Substitutions in a minibinder designed against RelE

RelE is the toxin of a bacterial toxin–antitoxin addiction module. The site considered here combined strand residues, among them valines, a phenylalanine and arginines, with neighbouring loops and a little helix.

Target sequence: MTSVPLWELRISKVVEKSVRRAPRPDRERLLHALDDMRQNPFTGDVARLKGEPSTFRRRVGDWRVLFDVYVSHRIVEVVAIVRRTTTTHRHR

Starting binder, 67 residues: MNELAELLIAALENSDDPELRRFGREMAKKKIRLTEEQFDRLLELVQQGNKAALDKRLEAIAREQQQ

Here is the predicted structure of the unmutated complex.
């Protein structure tokens, strides 16, 4: 009955709603990513937000998951989930 | 030890790779501190799996902080 040491994933109702509203393929990828974050928040396409010591961004397809990491409490708090759908206009 | 060092230690100790976990334990023992630039580069090396470069950079940082 040994448990795996998991991170406590905190998601507000606003963020949870954003996940539910995503198109089904995107929603499934987002849910998988959130489950991965419970195991290890630093796997995947993760980078620290410049100027923010403990805030990170995870890219999941066209989406970005913004989250804070609280090491001493082993908590991952999802701050926002946003879709990047305008990148086709970028030059460079 | 600062918040950035704690974050990198967490990233290392949560790895599937026992050698990366060892690096995390060594960082904690040596009470290493990191600047933002050092953290960003080290995290990049962790995600690339470049253990040789990671080891070398951690050793250099630890040496500087023992002066």
């Amino acid at each position: 009955m040994t448990s795996v040491p998991l991170w406590e994933l905190r998601i507000s109702k606003v963020v949870e709603k954003s996940v539910r509203r995503a198109p089904r393929p995107d929603r499934e990828r987002l849910l998988h990513a959130l489950d991965d974050m419970r195991q290890n928040p630093f796997t995947g396409d993760v980078a620290r937000l410049k100027g923010e010591p403990s805030t990170f961004r995870r890219r999941v397809g066209d989406w970005r998951v913004l989250f804070d990491v609280y090491v001493s409490h082993r908590i991952v708090e999802v701050v926002a989930i946003v879709r990047r759908t305008t990148t086709t206009h970028r030059h460079r | 030890m600062n918040e950035l060092a704690e974050l990198l230690i967490a990233a290392l100790e949560n790895s599937d790779d026992p050698e990366l976990r060892r690096f995390g334990r060594e960082m904690a023992k040596k009470k290493i501190r990191l600047t933002e630039e050092q953290f960003d580069r080290l995290l990049e090396l962790v995600q690339q799996g470049n253990k040789a470069a990671l080891d070398k950079r951690l050793e250099a940082i630890a040496r500087e902080q023992q002066q």

All structures and binding effects described here, however plausible, were computed rather than measured.

The starting design, the first baseline, engaged RelE through helices 1 and 3. Each variant was made from the baseline, the best design up to that point, and compared with it.

The first variant had lysine in place of Ala11 and leucine in place of Asn14, and predicted affinity decreased sharply. On helix 1, Ala11 had rested against RelE's Phe42, while Asn14 hydrogen-bonded to its Trp7 and Arg74. No reliable pose emerged. Leucine cannot make those side-chain bonds, and lysine may have crowded the phenylalanine.

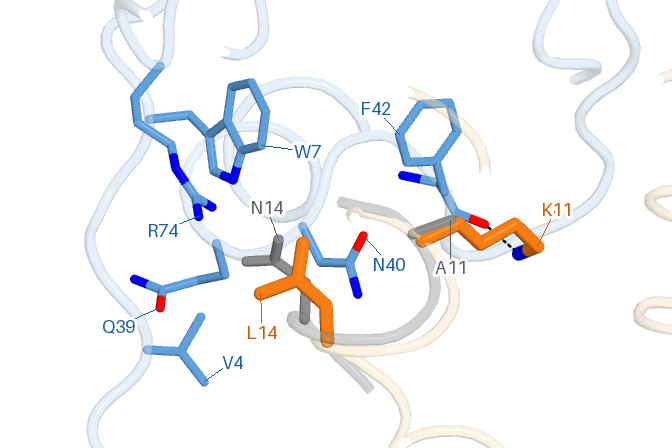
Lysine at 11 and leucine at 14 near RelE's Trp7, Phe42 and Arg74, with old side chains gray, new ones orange and target residues blue. Only one of the repeated predictions is pictured each time, with dashes for its possible hydrogen bonds; only those that persist from model to model count as bonds in the text.

With aspartate in place of Glu6 and alanine in place of Leu7, the design was inferior by the score. Glu6 had only grazed the target's Val71, but Leu7 lay against its Ser54, Phe56, Val69 and Val71. The new placement was uncertain; a methyl group probably left that largely nonpolar patch underfilled.

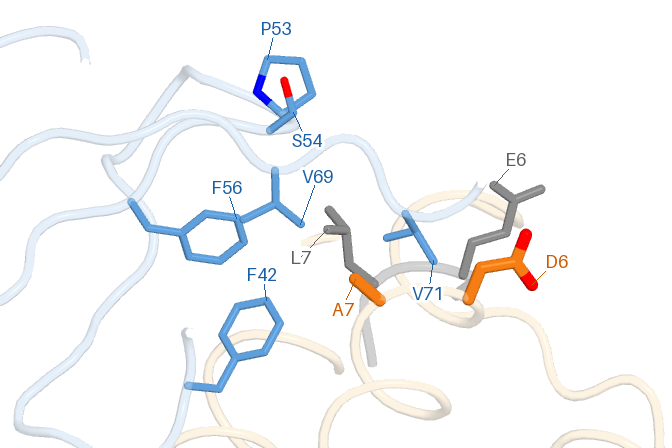
Aspartate at 6 and alanine at 7, with RelE's Phe56, Val69 and Val71.

Lysine in place of Ala10, together with isoleucines in place of Asn14 and Gln47, brought a large decrease in predicted affinity. Ala10 had sat against RelE's Trp7 and Val71, and Gln47, on helix 3, had hydrogen-bonded to the backbone of its Phe42 and Val46. No dependable complex resulted, plausibly because both amides were lost and a charge arrived at a nonpolar contact.

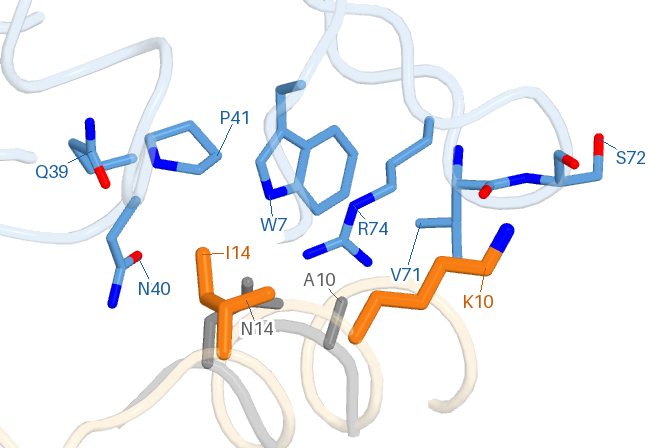
Lysine at 10 and isoleucine at 14, overlaid on the baseline pose near RelE's Trp7, Val71 and Arg74.

The next variant, with valine in place of Leu7, methionine in place of Asp40 and tyrosine in place of Leu43, was far inferior by the score. Methionine could not keep Asp40's salt bridge to the target's Arg48. Valine has less reach than leucine, and tyrosine added bulk where Leu43 had just brushed RelE's Val46 and Phe56. Without a trustworthy pose, these possible costs could not be separated.

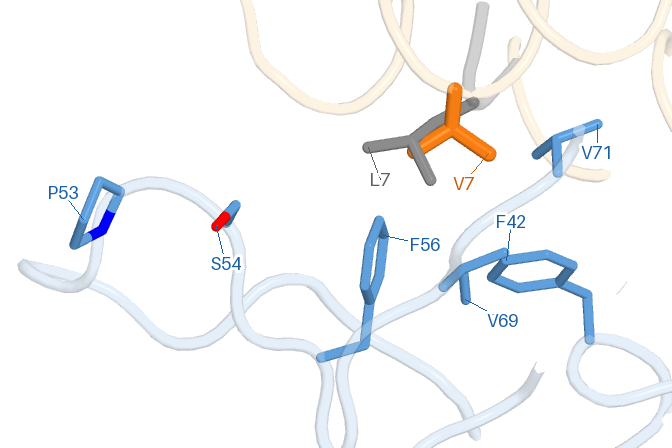
Valine at 7 beside RelE's Ser54, Phe56, Val69 and Val71.

Predicted affinity decreased with alanine in place of Phe39 and lysine in place of Gln47. The binder's Phe39 had lain against RelE's Arg48 and Phe56, suitable partners for an aromatic ring. The variant did not dock convincingly. Alanine presumably left a gap, and lysine, which can only donate hydrogen bonds, may have been a poor stand-in for an amide.

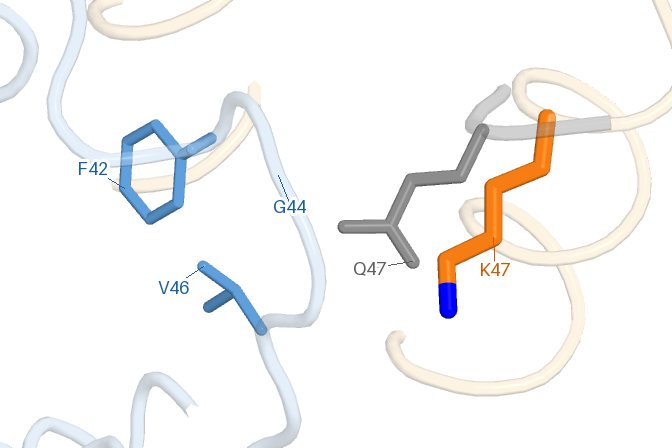
Lysine at 47, superimposed on the baseline pose beside RelE's Phe42, Gly44 and Val46.

Tyrosine in place of Leu7, methionine in place of Ala11 and glutamine in place of Glu36 made the design much inferior by the score. On helix 3, Glu36 had formed a salt bridge with the target's Arg48, which a neutral amide cannot do. The larger residues at 7 and 11 may also have held helix 1 off the surface, although no pose was firm enough to show this.

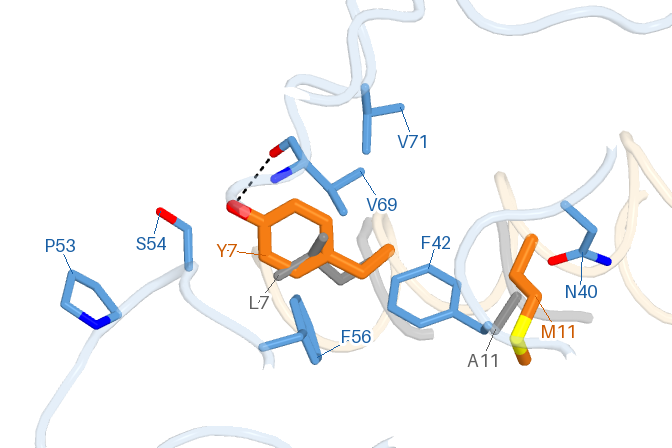
Tyrosine at 7 and methionine at 11, with RelE's Phe42, Phe56 and Val69.

Glutamine in place of Glu3 and glycine in place of Leu4 decreased predicted affinity. At the start of helix 1, Glu3 had hydrogen-bonded to RelE's Ser54 and Leu4 had leaned on its Pro53. The binding mode became unclear. Glutamine can still hydrogen-bond, so glycine, which removes a side chain and tends to loosen helices, seemed the likelier cause.

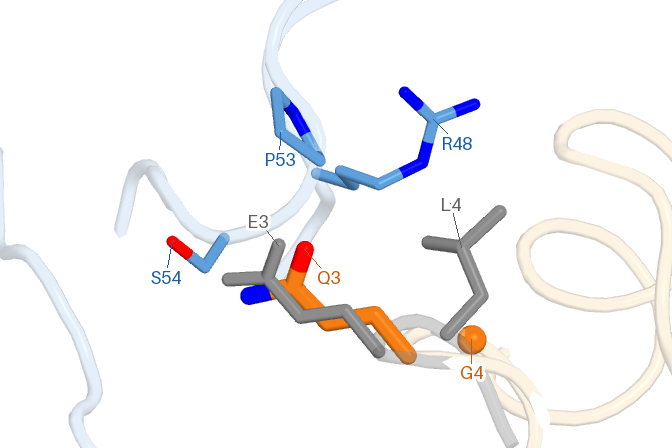
Glutamine at 3 and glycine at 4 near RelE's Pro53 and Ser54.

When lysines stood in place of Leu7 and Asp40, predicted affinity decreased steeply. One put a charge where leucine had met RelE's Phe56, Val69 and Val71; the other turned a partner of its Arg48 into a like charge. Burial of the first and repulsion of the second could each explain why no credible pose was found.

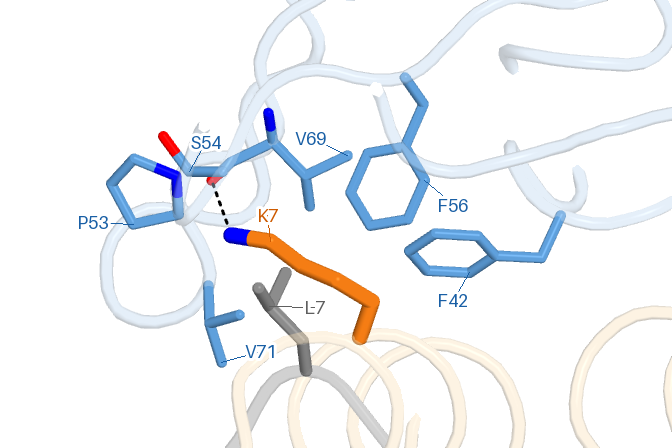
Lysine at 7 with RelE's Phe56, Val69 and Val71.

A variant carrying glycine in place of Leu7 and valine in place of Ala10 was inferior by the score. It gave up Leu7's side-chain packing altogether and added a branch where Ala10 had met the target's Trp7 and Val71. Its pose was unresolved, and since both new residues form helices less readily, helix 1 itself may have suffered.

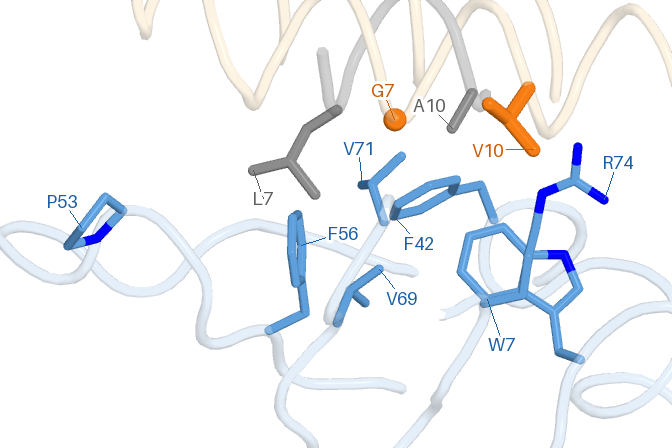
Glycine at 7 and valine at 10 near RelE's Trp7, Phe56 and Val71.

Proline in place of Glu36, with alanine in place of Asp55, also decreased predicted affinity. Asp55, on helix 4, had no lasting contact with the target, so suspicion fell on proline, which forfeits the salt bridge to RelE's Arg48 and could distort helix 3. Again the complex was poorly defined.

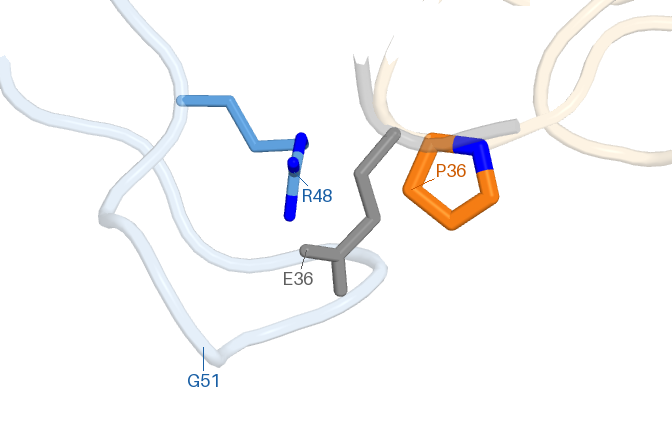
Proline at 36 near RelE's Arg48 and Gly51.

With aspartate in place of Asn14 and lysine in place of Ala28, predicted affinity increased. Asp14 kept the hydrogen bond to RelE's Trp7, lay against its Leu6 and Asn40, and formed a salt bridge with Arg74 where asparagine had made a hydrogen bond. Adding charge at nearly constant shape probably accounted for the gain, though Lys28, on helix 2 and without steady target contact, was not tested separately.

Elsewhere, the binder's Glu6 settled against the target's Val71 and Ala11 gained a backbone hydrogen bond with Asn40, while Leu4, Leu7 and Ala10 lost their packing on RelE's Pro53, Ser54 and Val71, respectively. Both substitutions entered the baseline.

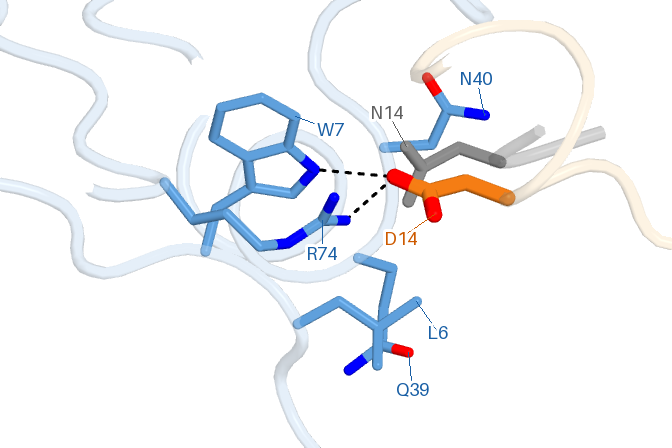
Aspartate at 14 with RelE's Leu6, Trp7, Asn40 and Arg74.

Tyrosine in place of Ser15 and tryptophans in place of Asp16 and Phe39 left the design far inferior by the score. In the loop after helix 1, Ser15 had scarcely reached RelE's Asn40 and Asp16 had no regular partner. The variant could not be placed reliably. Tryptophan may have been too large for Phe39's spot against the target's Arg48 and Phe56, or the new rings may have upset the loop.

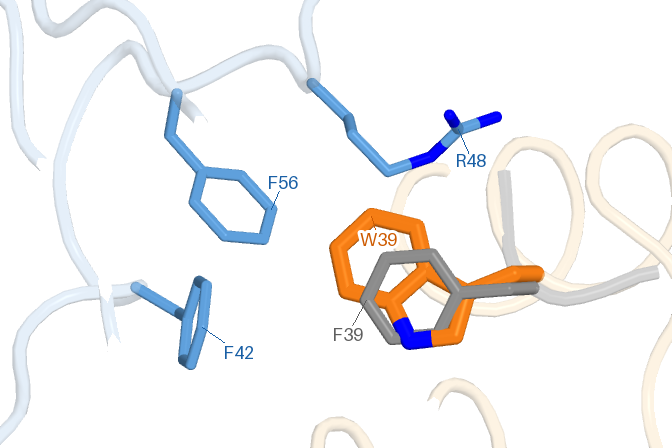
Tryptophan at 39 beside RelE's Phe42, Arg48 and Phe56.

A large decrease in predicted affinity followed phenylalanine in place of Glu6 and tyrosine in place of Gln47. In this baseline Glu6 touched RelE's Val71, and Gln47 hydrogen-bonded to the backbone of its Phe42, Gly44 and Val46. A rigid phenol seems unlikely to reproduce that pattern, but the pose was too doubtful to tell.

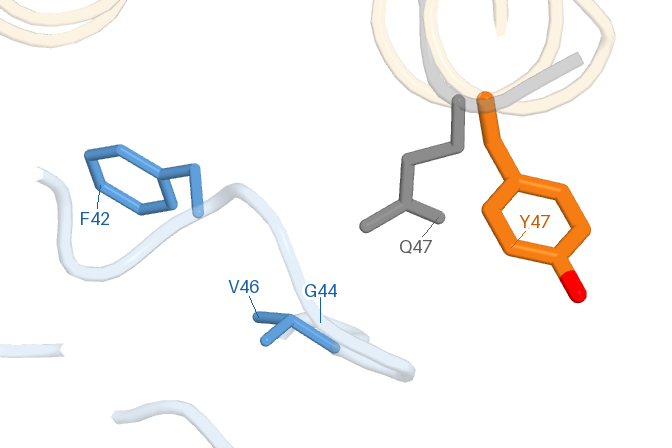
Tyrosine at 47, laid onto the baseline pose near RelE's Phe42, Gly44 and Val46.

Glutamate in place of Asp14, combined with alanine in place of Leu43, was markedly inferior by the score. No well-defined complex remained. Glutamate kept the charge, but its extra methylene may have misaligned the carboxylate with RelE's Trp7 and Arg74. Equally, the cost may have come from trimming Leu43, which in this baseline bore on the target's Phe42.

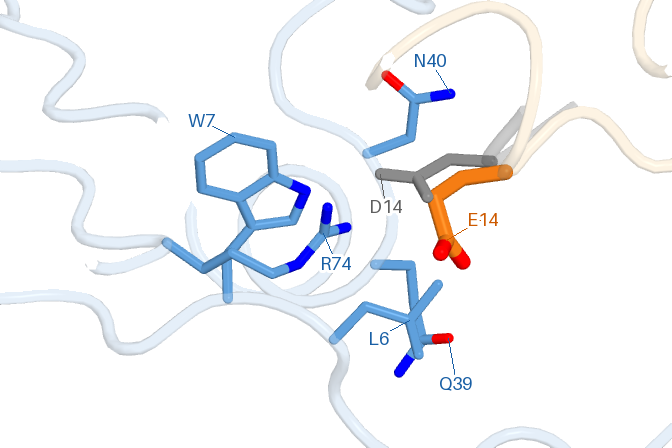
Glutamate at 14, overlaid on the baseline pose with RelE's Trp7, Asn40 and Arg74.

Predicted affinity decreased greatly with isoleucine in place of Glu6 and tryptophan in place of Ala10. The old residues had met RelE's Val71 and Trp7, respectively. The new arrangement was uncertain, but an indole probably could not fit where a methyl group already touched the target.

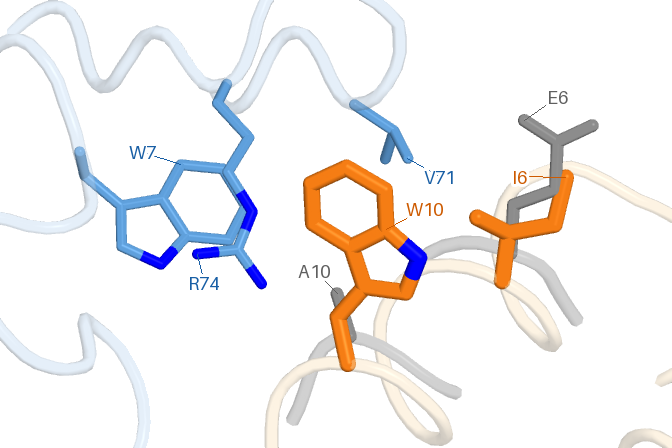
Isoleucine at 6 and tryptophan at 10 near RelE's Trp7, Val71 and Arg74.

Isoleucine in place of Glu3 and asparagine in place of Leu7 produced a large increase in predicted affinity. Ile3 gave up the hydrogen bond to RelE's Ser54 and packed against Pro53. Asn7 left the target's Val69 and Val71, stayed against Phe56, reached Phe42, and hydrogen-bonded to Ser54 and the backbone of Pro53. Asparagine is close to leucine in shape, so it apparently filled similar space while satisfying the loop's polar groups.

The binder's Leu4 and Ala10 regained RelE's Pro53 and Val71, whereas Glu6 lost its packing and Ala11 its backbone bond. The substitutions may have cooperated, with Asn7 taking over the serine from Glu3, but neither was tested alone. Both were carried forward.

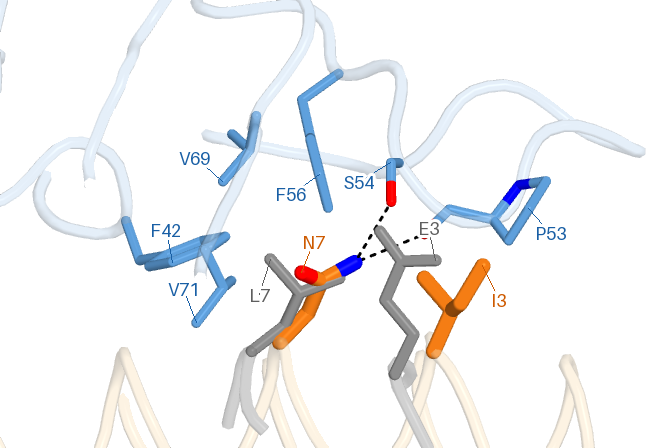
Isoleucine at 3 and asparagine at 7 with RelE's Phe42, Pro53, Ser54 and Phe56.

With asparagine in place of Asp16, glutamine in place of Arg21 and arginine in place of Glu64, the design was superior by the score. These positions, in the loop, helix 2 and helix 4, had no persistent target contact before or after, so the interface did not explain the gain. This variant became the baseline.

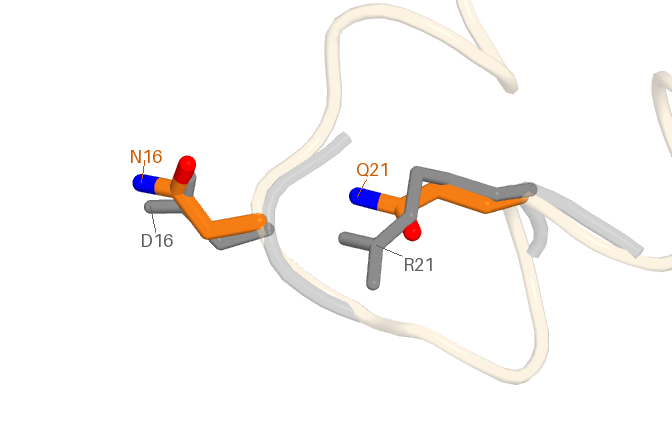
Asparagine at 16 and glutamine at 21, with no target residue near enough to be drawn.

Glutamate in place of Ala11 and tyrosine in place of Glu36 sharply decreased predicted affinity. The first introduced a charge where alanine had rested on RelE's Phe42, and the second removed a carboxylate that had paired with its Arg48. Either could have caused the loss of a reliable pose.

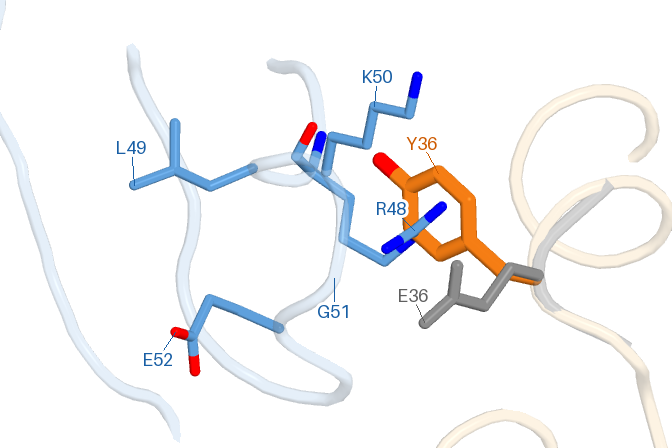
Tyrosine at 36, superimposed on the baseline pose near RelE's Arg48, Lys50 and Glu52.

The best design overall therefore carried Ile3, Asn7, Asp14, Asn16, Gln21, Lys28 and Arg64. It was far superior to the starting design by the score, and its interface was predicted with confidence.

Final binder: MNILAENLIAALEDSNDPELQRFGREMKKKKIRLTEEQFDRLLELVQQGNKAALDKRLEAIARRQQQ

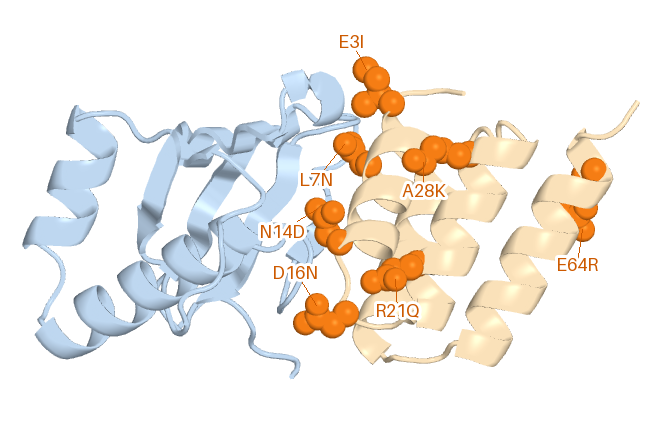
The final complex, with RelE pale blue, the binder pale orange and the side chains that differ from the start as orange spheres.

Because substitutions always came in combination, the preferences at single positions remain inferences. On helix 1, the predictions favor nonpolar side chains at 3 and 4 against RelE's Pro53, and asparagine at 7, which packs against the target's Phe42 and Phe56 while hydrogen-bonding to its Pro53–Ser54 loop. They favor alanines at 10 and 11, close against RelE's Trp7, Val71 and Phe42, and a short acid at 14 for its Trp7 and Arg74. On helix 3, they favor acids at 36 and 40 and phenylalanine at 39 around the target's Arg48, with glutamine at 47 bonding to the backbone of its Phe42, Gly44 and Val46.

The predictions argue against extra bulk at 10 and 11; tiny, branched-short, aromatic or positively charged residues at 7; nonpolar residues at 14; glycine or proline in the contacting helices; and giving up the acids that face RelE's Arg48 or the amide at 47.